Scientist: The target is the vacuolar protein sorting-associated protein 8 homolog from Clupeocephala: MVENSDFTPSQVLEFLCSPDDDSRHTERQQVLLELLQVGGVVQFDEGRLLGLAEKAEFYQICEFLYEQKHLYDKILDCYLRDPLRKEEIFNYIHNLLSMPGYSSEEKHCVWDKALLHIAELVTLDPAKSADLVAMHFPEEVRPIITRLQSLSVCVSLYLCLSFSLFRQ

The starting nanobody, numbered sequentially along its chain, is: QVQLVESGGGLVQPGGSLRLSCVASGFTILSYPMNWFRQAPGKEREFVAGVRYDGTYQYYADSVKGRFTVSRDDAKNTVYLQMNSLKPEDTGVYYCKRNLISYGRDLWGQGTQVTVSS

Structure prediction before any mutation:
């Protein structure tokens, strides 16, 4: 119920995504997200919206649009870039891998992207990283340990993996 | 305005059939996997059936395989659950769910009661 006859969708988009105004960034993102959720996507040029959202660092808008396009690995990128929600990446990966309705190809694309960033994920939370690997890809444990062997987080990951596999 | 509304529940004898519908409004189901869950009294909600966003893949809980069929009609923005050979253990409230994992916000309908008893 935000629409009014005095503003076009393009004018609303330009106002909310203004790159020159950092004030109320979180509030502007939330307003745009609510407009999209009530069916506002059909009112906006989707390609322009994605470009403006990327530029405005509206990562939740980007995630909404990428989910509509079934680009689940790009949603993972949004979590990695969003300092306010980065730790939610573990729930995202777990939910995608566990929930019905996603193809093996979609799940593997997300997991391949997570493996590219595995050092960052382990640094962020070695216990949650260990739980994901132990639950969904236990055969990857040895390659991951070998890859991370020279990093200080490797000991923490090894201990967490031992606990996760033992709790079976 | 974004909502899911289930219908088609009721009382049926064991061995009978029901067809549930879930109508979406305020968004199009074209982009989403759509799932059915059910909840018996005193139990947790459990997955029943679902269909991929493009309709190419249907998936079922073991307890309903061969008896239930899920489908979607994207032109009507509606998901269906055909339930055949119903058993008393199928009794519960059946919920439609849109999978939207990027926000941690599931969209659930209010449910429709299915009761299987003689």
């Amino acid at each position: 119920m935000v629409e009014n006859s005095d503003f076009t969708p393009s004018q609303v988009l330009e106002f909310l995504c203004s790159p020159d105004d950092d004030s109320r960034h979180t509030e502007r993102q939330q307003v745009l997200l609510e407009l999209l959720q009530v069916g506002g996507v059909v009112q906006f040029d989707e390609g322009r919206l994605l470009g403006l959202a990327e530029k405005a660092e509206f990562y939740q808008i980007c995630e909404f649009l990428y989910e509509q396009k079934h680009l689940y690995d790009k949603i993972l990128d949004c979590y990695l870039r969003d300092p306010l929600r980065k730790e939610e990446i573990f729930n995202y990966i777990h939910n995608l891998l566990s929930m019905p309705g996603y193809s093996s190809e979609e799940k593997h694309c997300v997991w391949d992207k997570a493996l590219l960033h595995i050092a960052e994920l382990v640094t962020l939370d070695p216990a949650k990283s260990a739980d994901l690997v132990a639950m969904h890809f236990p055969e990857e444990v040895r390659p991951i340990i070998t890859r991370l062997q020279s990093l200080s987080v490797c000991v923490s990951l090894y201990l967490c993996l031992s606990f996760s596999l033992f709790r079976q | 305005q974004v909502q899911l509304v289930e219908s088609g529940g009721g009382l049926v004898q064991p061995g009978g059939s029901l067809r549930l519908s879930c109508v979406a409004s305020g968004f199009t189901i074209l982009s989403y996997p759509m799932n059915w869950f059910r909840q018996a009294p005193g139990k947790e909600r459990e997955f029943v059936a679902g269909v991929r966003y493009d309709g190419t893949y249907q998936y079922y809980a073991d307890s309903v395989k061969g008896r239930f069929t899920v489908s979607r009609d994207d032109a009507k923005n509606t998901v269906y659950l055909q339930m055949n050979s119903l058993k008393p253990e199928d009794t519960g409230v059946y919920y439609c769910k849109r999978n939207l994992i990027s926000y941690g916000r599931d969209l659930w309908g209010q449910g429709t009661q299915v009761t299987v008893s003689s």

Colleague: Every structure and outcome here is computed, with each effect coming from a comparison of predicted interfaces rather than a measurement.

Scientist: The starting nanobody is our template, and it has no reliable placement, so no contacts can be assigned. Do Y32K in CDR1 and S102N in CDR3 make it stickier?

Colleague: No, it is predicted to be less sticky. This mutant also lacks a dependable pose, so contacts offer no explanation.

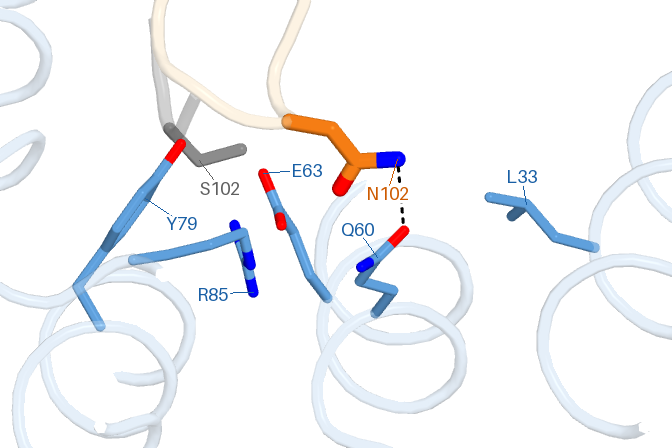
Binder swap S102N near target Q60, E63 and Y79, with the old binder laid onto the new pose, the old side chain gray, the new orange and target residues blue. Here and below, any dashes link polar atoms that lie close in one sampled model; the description keeps to bonds found in a majority of the models.

Scientist: Which way does affinity shift with N99I and I101V, two CDR3 positions with no known partners yet?

Colleague: Sharply upward, in the prediction, and this becomes the template. A defined pose appears, with binder I99 against target Y102. Binder V101 nestles among target Y72, Y92, L96, M99 and Y102, while its backbone hydrogen-bonds to E67. Burying nonpolar side chains in this greasy patch plausibly anchors the loop, though neither swap is tested alone.

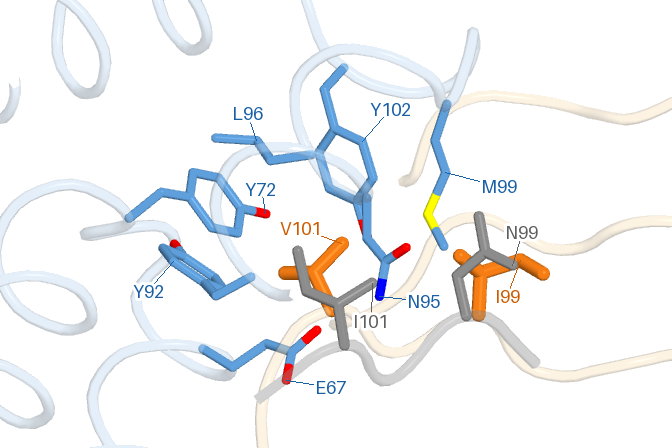
Binder swaps N99I and I101V beside target E67, Y92, L96, M99 and Y102.

Scientist: In CDR2, R52 forms a salt bridge with target E106, while Y53 hydrogen-bonds to E106 and leans on H70. Are R52K and Y53T beneficial, detrimental or neutral?

Colleague: Detrimental, by prediction. The lysine keeps the salt bridge and bonds to the backbone of target G101, but the threonine only grazes H70. The pose shifts, and binder V101 loses target Y72 and M99. Keeping the charge apparently isn't enough to offset those losses.

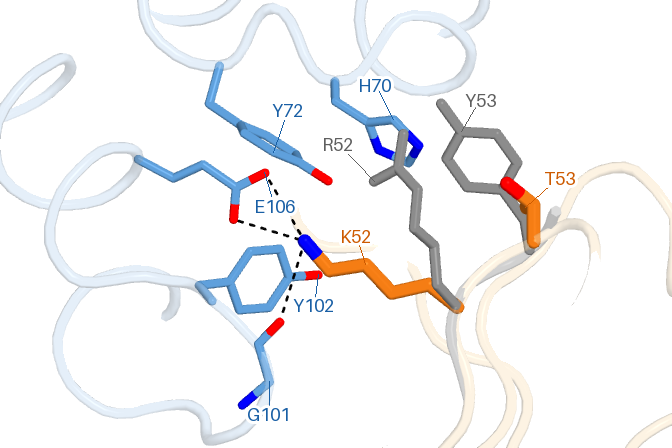
Binder swaps R52K and Y53T near target H70, G101 and E106, with the old binder laid onto the new pose.

Scientist: Binder S31 hydrogen-bonds to target Q68, and binder Y103 rests on target L33 and Q60. Do S31N and Y103F make it stickier?

Colleague: No, far less sticky in the model, which can no longer place the binder reliably. Asparagine may fit poorly beside Q68, or the ring may sit differently without its hydroxyl, but the two effects can't be separated.

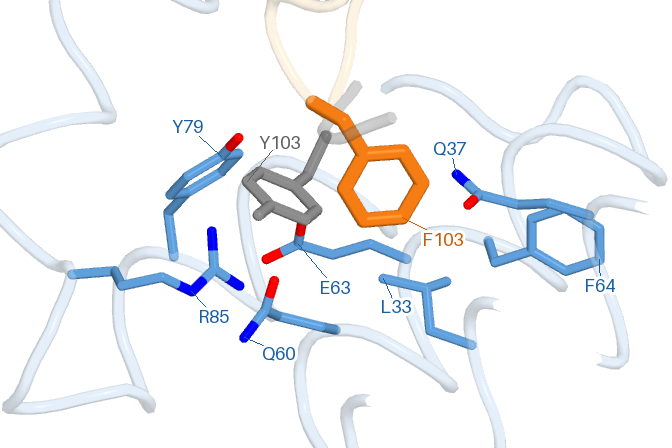
Binder swap Y103F near target L33, Q60 and E63.

Scientist: Take S31L, Y53N, V101I and S102A. Binder S31 bonds to target Q68, Y53 touches H70 and E106, V101 sits in the greasy patch, and S102 bonds to E67 and touches I75. Where does affinity go?

Colleague: Upward; predicted affinity rises, and all four swaps enter the template. The pose shifts. Binder L31 contacts target G39 and V41, keeping a Q68 bond through its backbone, while N53 merely brushes Q68 and H70. The restored I101 adds target N95, and the backbone of binder A102 bonds to target E67 and Y79. In CDR1, F27 and T28 now engage target V38, and Y32 bonds to the Q37 backbone. That broader CDR1 grip may explain the gain, but no single swap can claim it.

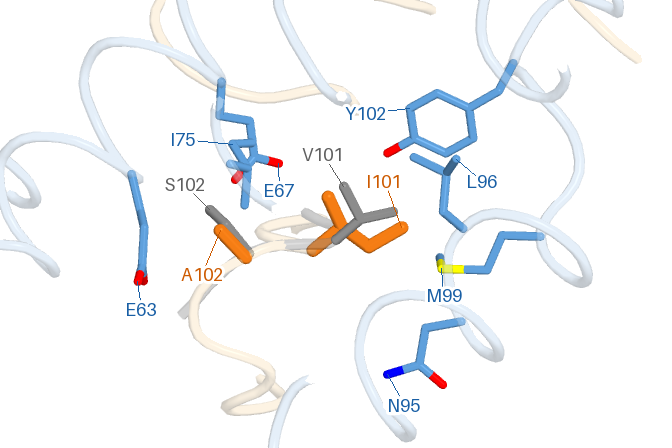
Binder swaps V101I and S102A among target E67, I75, N95, L96 and Y102.

Scientist: Besides that Q37 bond, binder Y32 lies against target Q37 and F64, and I101 fills the greasy patch. How would you label Y32F with I101V?

Colleague: Predicted detrimental. Phenylalanine keeps the packing but has no hydroxyl for the bond, and CDR1 slips from target V38 toward Q37. Valine keeps only target Y92 and the backbone bond to E67. It served in the earlier pose, but seems to underfill the patch in this one.

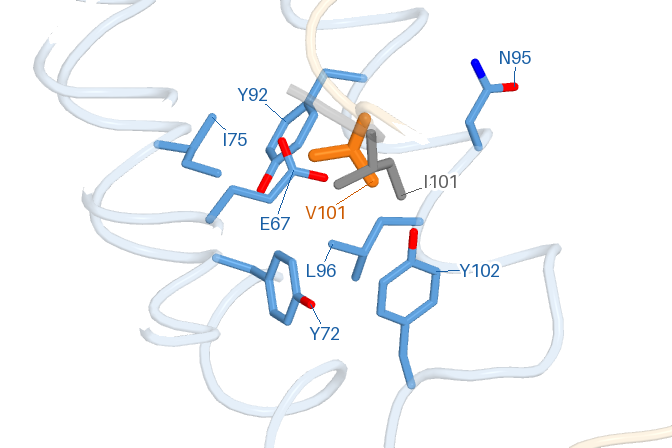
Binder swap I101V near target E67, Y92, L96 and Y102.

Scientist: Binder R52 now bonds to target H70 and the G101 backbone while pairing with E106, and binder D54 also bonds to H70. Is R52V with D54L stickier?

Colleague: No, it is expected to be much less sticky, with no trustworthy pose. Neither nonpolar side chain can supply those hydrogen bonds or the salt bridge, which suggests this edge of the site needs polar partners.

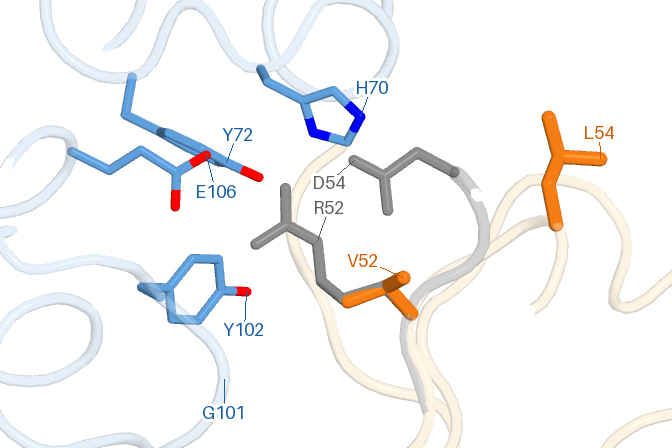
Binder swaps R52V and D54L near target H70, G101 and E106, with the mutant laid onto the template's pose.

Scientist: Binder F27 and T28 hold target V38, while Y32 and L100 share target Q37 and F64. Which direction for F27L, T28V, Y32L and L100Y?

Colleague: Steeply downward for predicted affinity. Binder Y100 packs against target F64 and E67, but L27 and L32 make only glancing contacts, and V28 makes no lasting one. Shrinking two aromatic side chains may loosen CDR1, although the bulkier residue at 100 could contribute too.

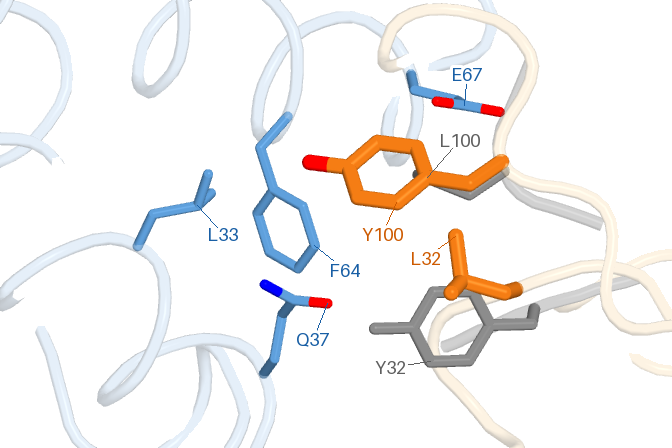
Binder swaps L100Y and Y32L near target Q37, F64 and E67.

Scientist: Binder N53 skims target Q68 and H70, and D54 hydrogen-bonds to H70. What label fits N53Y with D54S?

Colleague: Strongly detrimental in the prediction, and the binder has no convincing placement. An earlier template accommodates tyrosine at 53, so losing the aspartate is a suspect, as in the other mutant that replaces it. Tyrosine might also fit the shifted pose poorly.

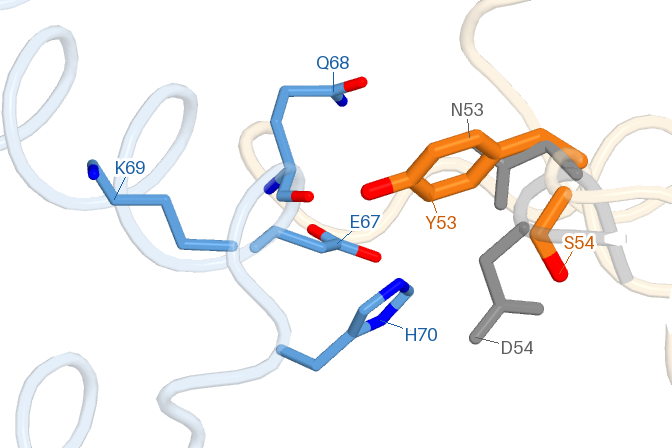
Binder swaps N53Y and D54S near target Q68 and H70, with the mutant laid onto the template's pose.

Scientist: Binder Y32 and L100 both press on target Q37 and F64, with Y32 also bonding to the Q37 backbone. Do Y32F and L100Q make it stickier?

Colleague: No, about equally sticky as modelled, so the template stays. Binder F32 keeps its packing, while Q100 hardly reaches target Q37 and E67. CDR1 lets go of target V38, but binder L31 gains Q37, F64 and Q68, perhaps compensating. The tyrosine hydroxyl looks dispensable here, which points toward the valine in the earlier Y32F, I101V mutant.

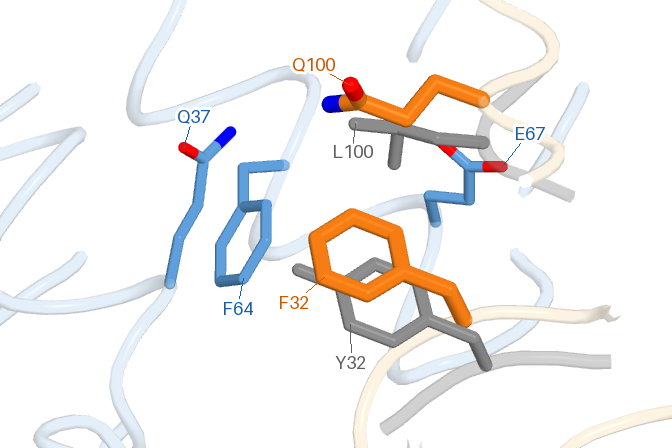
Binder swaps Y32F and L100Q near target Q37, F64 and E67.

Scientist: Binder L31 touches target G39 and V41 and bonds to Q68, and I101 occupies the greasy patch. How does affinity move with L31V and I101V?

Colleague: It likely drops a long way. Binder V31 contacts target F64 and Q68 instead, and F27 and T28 release V38. Binder V101 retains target Y92, L96 and Y102 but loses Y72, N95 and M99 among others. Shortening both side chains probably weakens two anchors at once.

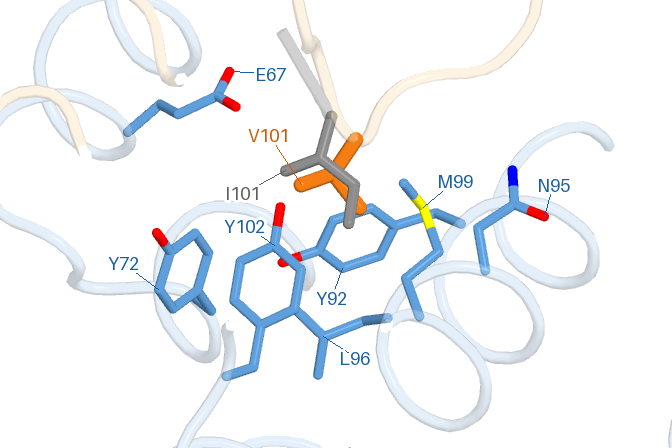
Binder swap I101V among target Y72, Y92, N95, L96, M99 and Y102.

Scientist: Binder G55 in CDR2 has no regular partner, and Y103 rests on target L33 and Q60. Which label for G55T with Y103L?

Colleague: Beneficial, by prediction, and this is the new template. Binder L103 keeps both contacts and adds target E63, while T55 still has no stable partner. Binder R98 gains a hydrogen bond to target Q37, R105 gains one to Q30, and R52 meets Y102, though I101 loses N95. The smaller leucine may let CDR3 settle against the helices, but threonine could help indirectly by shaping CDR2.

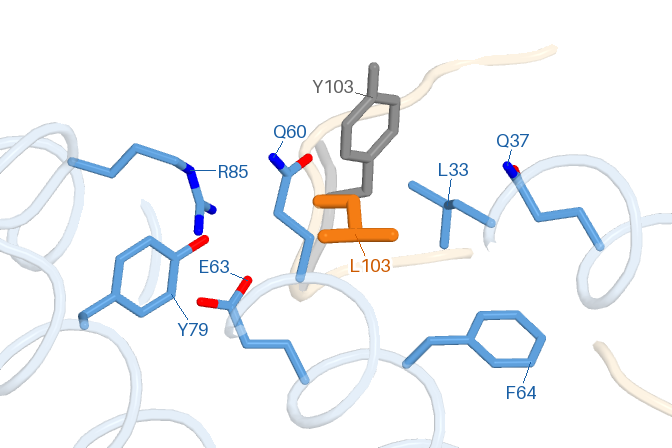
Binder swap Y103L near target L33, Q60 and E63.

Scientist: Binder Y32 still holds target Q37 and F64, and R105 bonds to target Q30 and forms a salt bridge with E34. Is Y32M with R105K stickier?

Colleague: No, the prediction is less sticky. Methionine keeps Q37 packing but loses F64 and the hydrogen bond, and CDR1 slides toward Q37. Lysine only brushes target Q30 and L33. Arginine's longer, forked end seems better able to span two partners, and a ring probably suits F64 better.

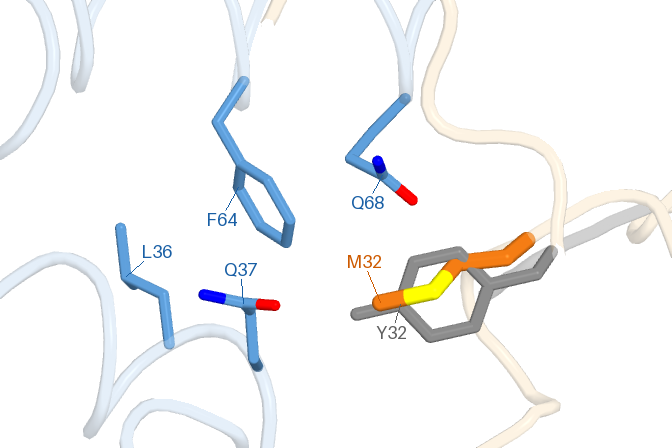
Binder swap Y32M near target Q37 and F64.

Scientist: Binder Y57 and Y59 cover the target's P100–G101 loop, I101 sits in the greasy patch, and R105 holds Q30 and E34. Which way do Y57L, Y59K, I101R and R105Q shift affinity?

Colleague: Far downward, in the model, with no credible pose left. Putting a charge into the nonpolar patch is a plausible cause, but two rings and a salt bridge disappear as well.

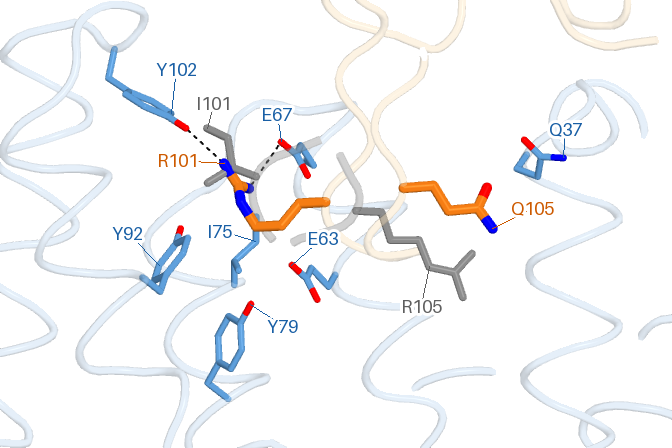
Binder swaps I101R and R105Q, with target E67, Y92 and Y102 among the residues drawn.

Scientist: Binder F27 touches target V38, L100 touches Q37 and F64, and R52 and R105 pair with E106 and E34. How would you label F27E, R52N, L100F and R105K?

Colleague: Heavily detrimental, as predicted, and again no pose is dependable. Glutamate is a poor match for valine, asparagine cannot form a salt bridge, and phenylalanine may crowd its site. Their shares, and the lysine's, remain unresolved.

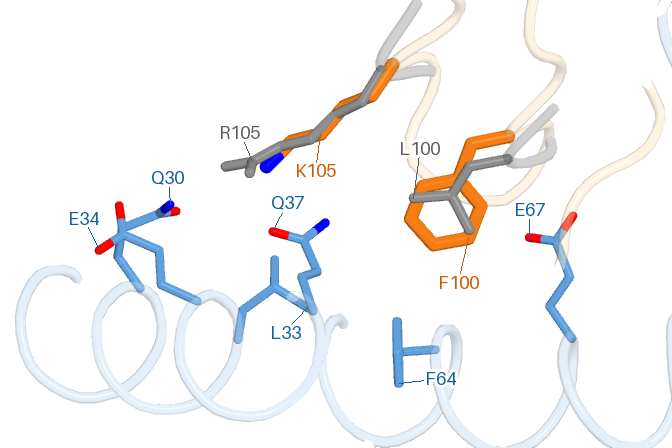
Binder swaps R105K and L100F near target Q30, E34, Q37 and F64.

Scientist: Which design is best overall?

Colleague: The template carrying S31L, Y53N, G55T, N99I, S102A and Y103L, with isoleucine back at 101. Its interface is confidently modelled, and it is predicted to bind far better than the start: QVQLVESGGGLVQPGGSLRLSCVASGFTILLYPMNWFRQAPGKEREFVAGVRNDTTYQYYADSVKGRFTVSRDDAKNTVYLQMNSLKPEDTGVYYCKRILIALGRDLWGQGTQVTVSS

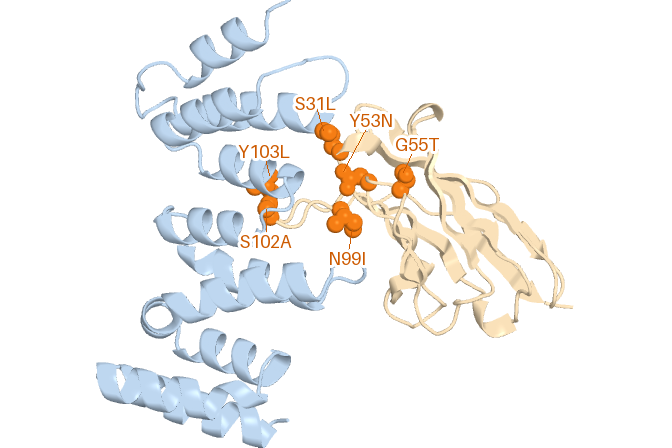
The whole final complex, with the target pale blue, the binder pale orange and side chains that differ from the start as orange spheres.

Scientist: So what does this target want from a binder?

Colleague: The predictions favor a largely nonpolar CDR3 tip. Binder I101 fills the patch of target Y92, L96, M99 and Y102, with I99 alongside. A small A102 sits where the backbone bonds to target E67 and Y79, and L103 covers L33, Q60 and E63. In CDR1, they favor F27 against target V38, leucine at 31 by G39, and an aromatic ring at 32 against Q37 and F64. At the edges, they favor binder R52 and R105 facing target E106 and E34, aspartate at 54, and Y57 and Y59 over the target's P100–G101 loop.

They disfavor shortening 31 and 101 in this pose, putting a charge at 101, placing a ring at 100, or replacing either arginine, even with lysine. Every mutant combines swaps, so these preferences are inferences about individual positions.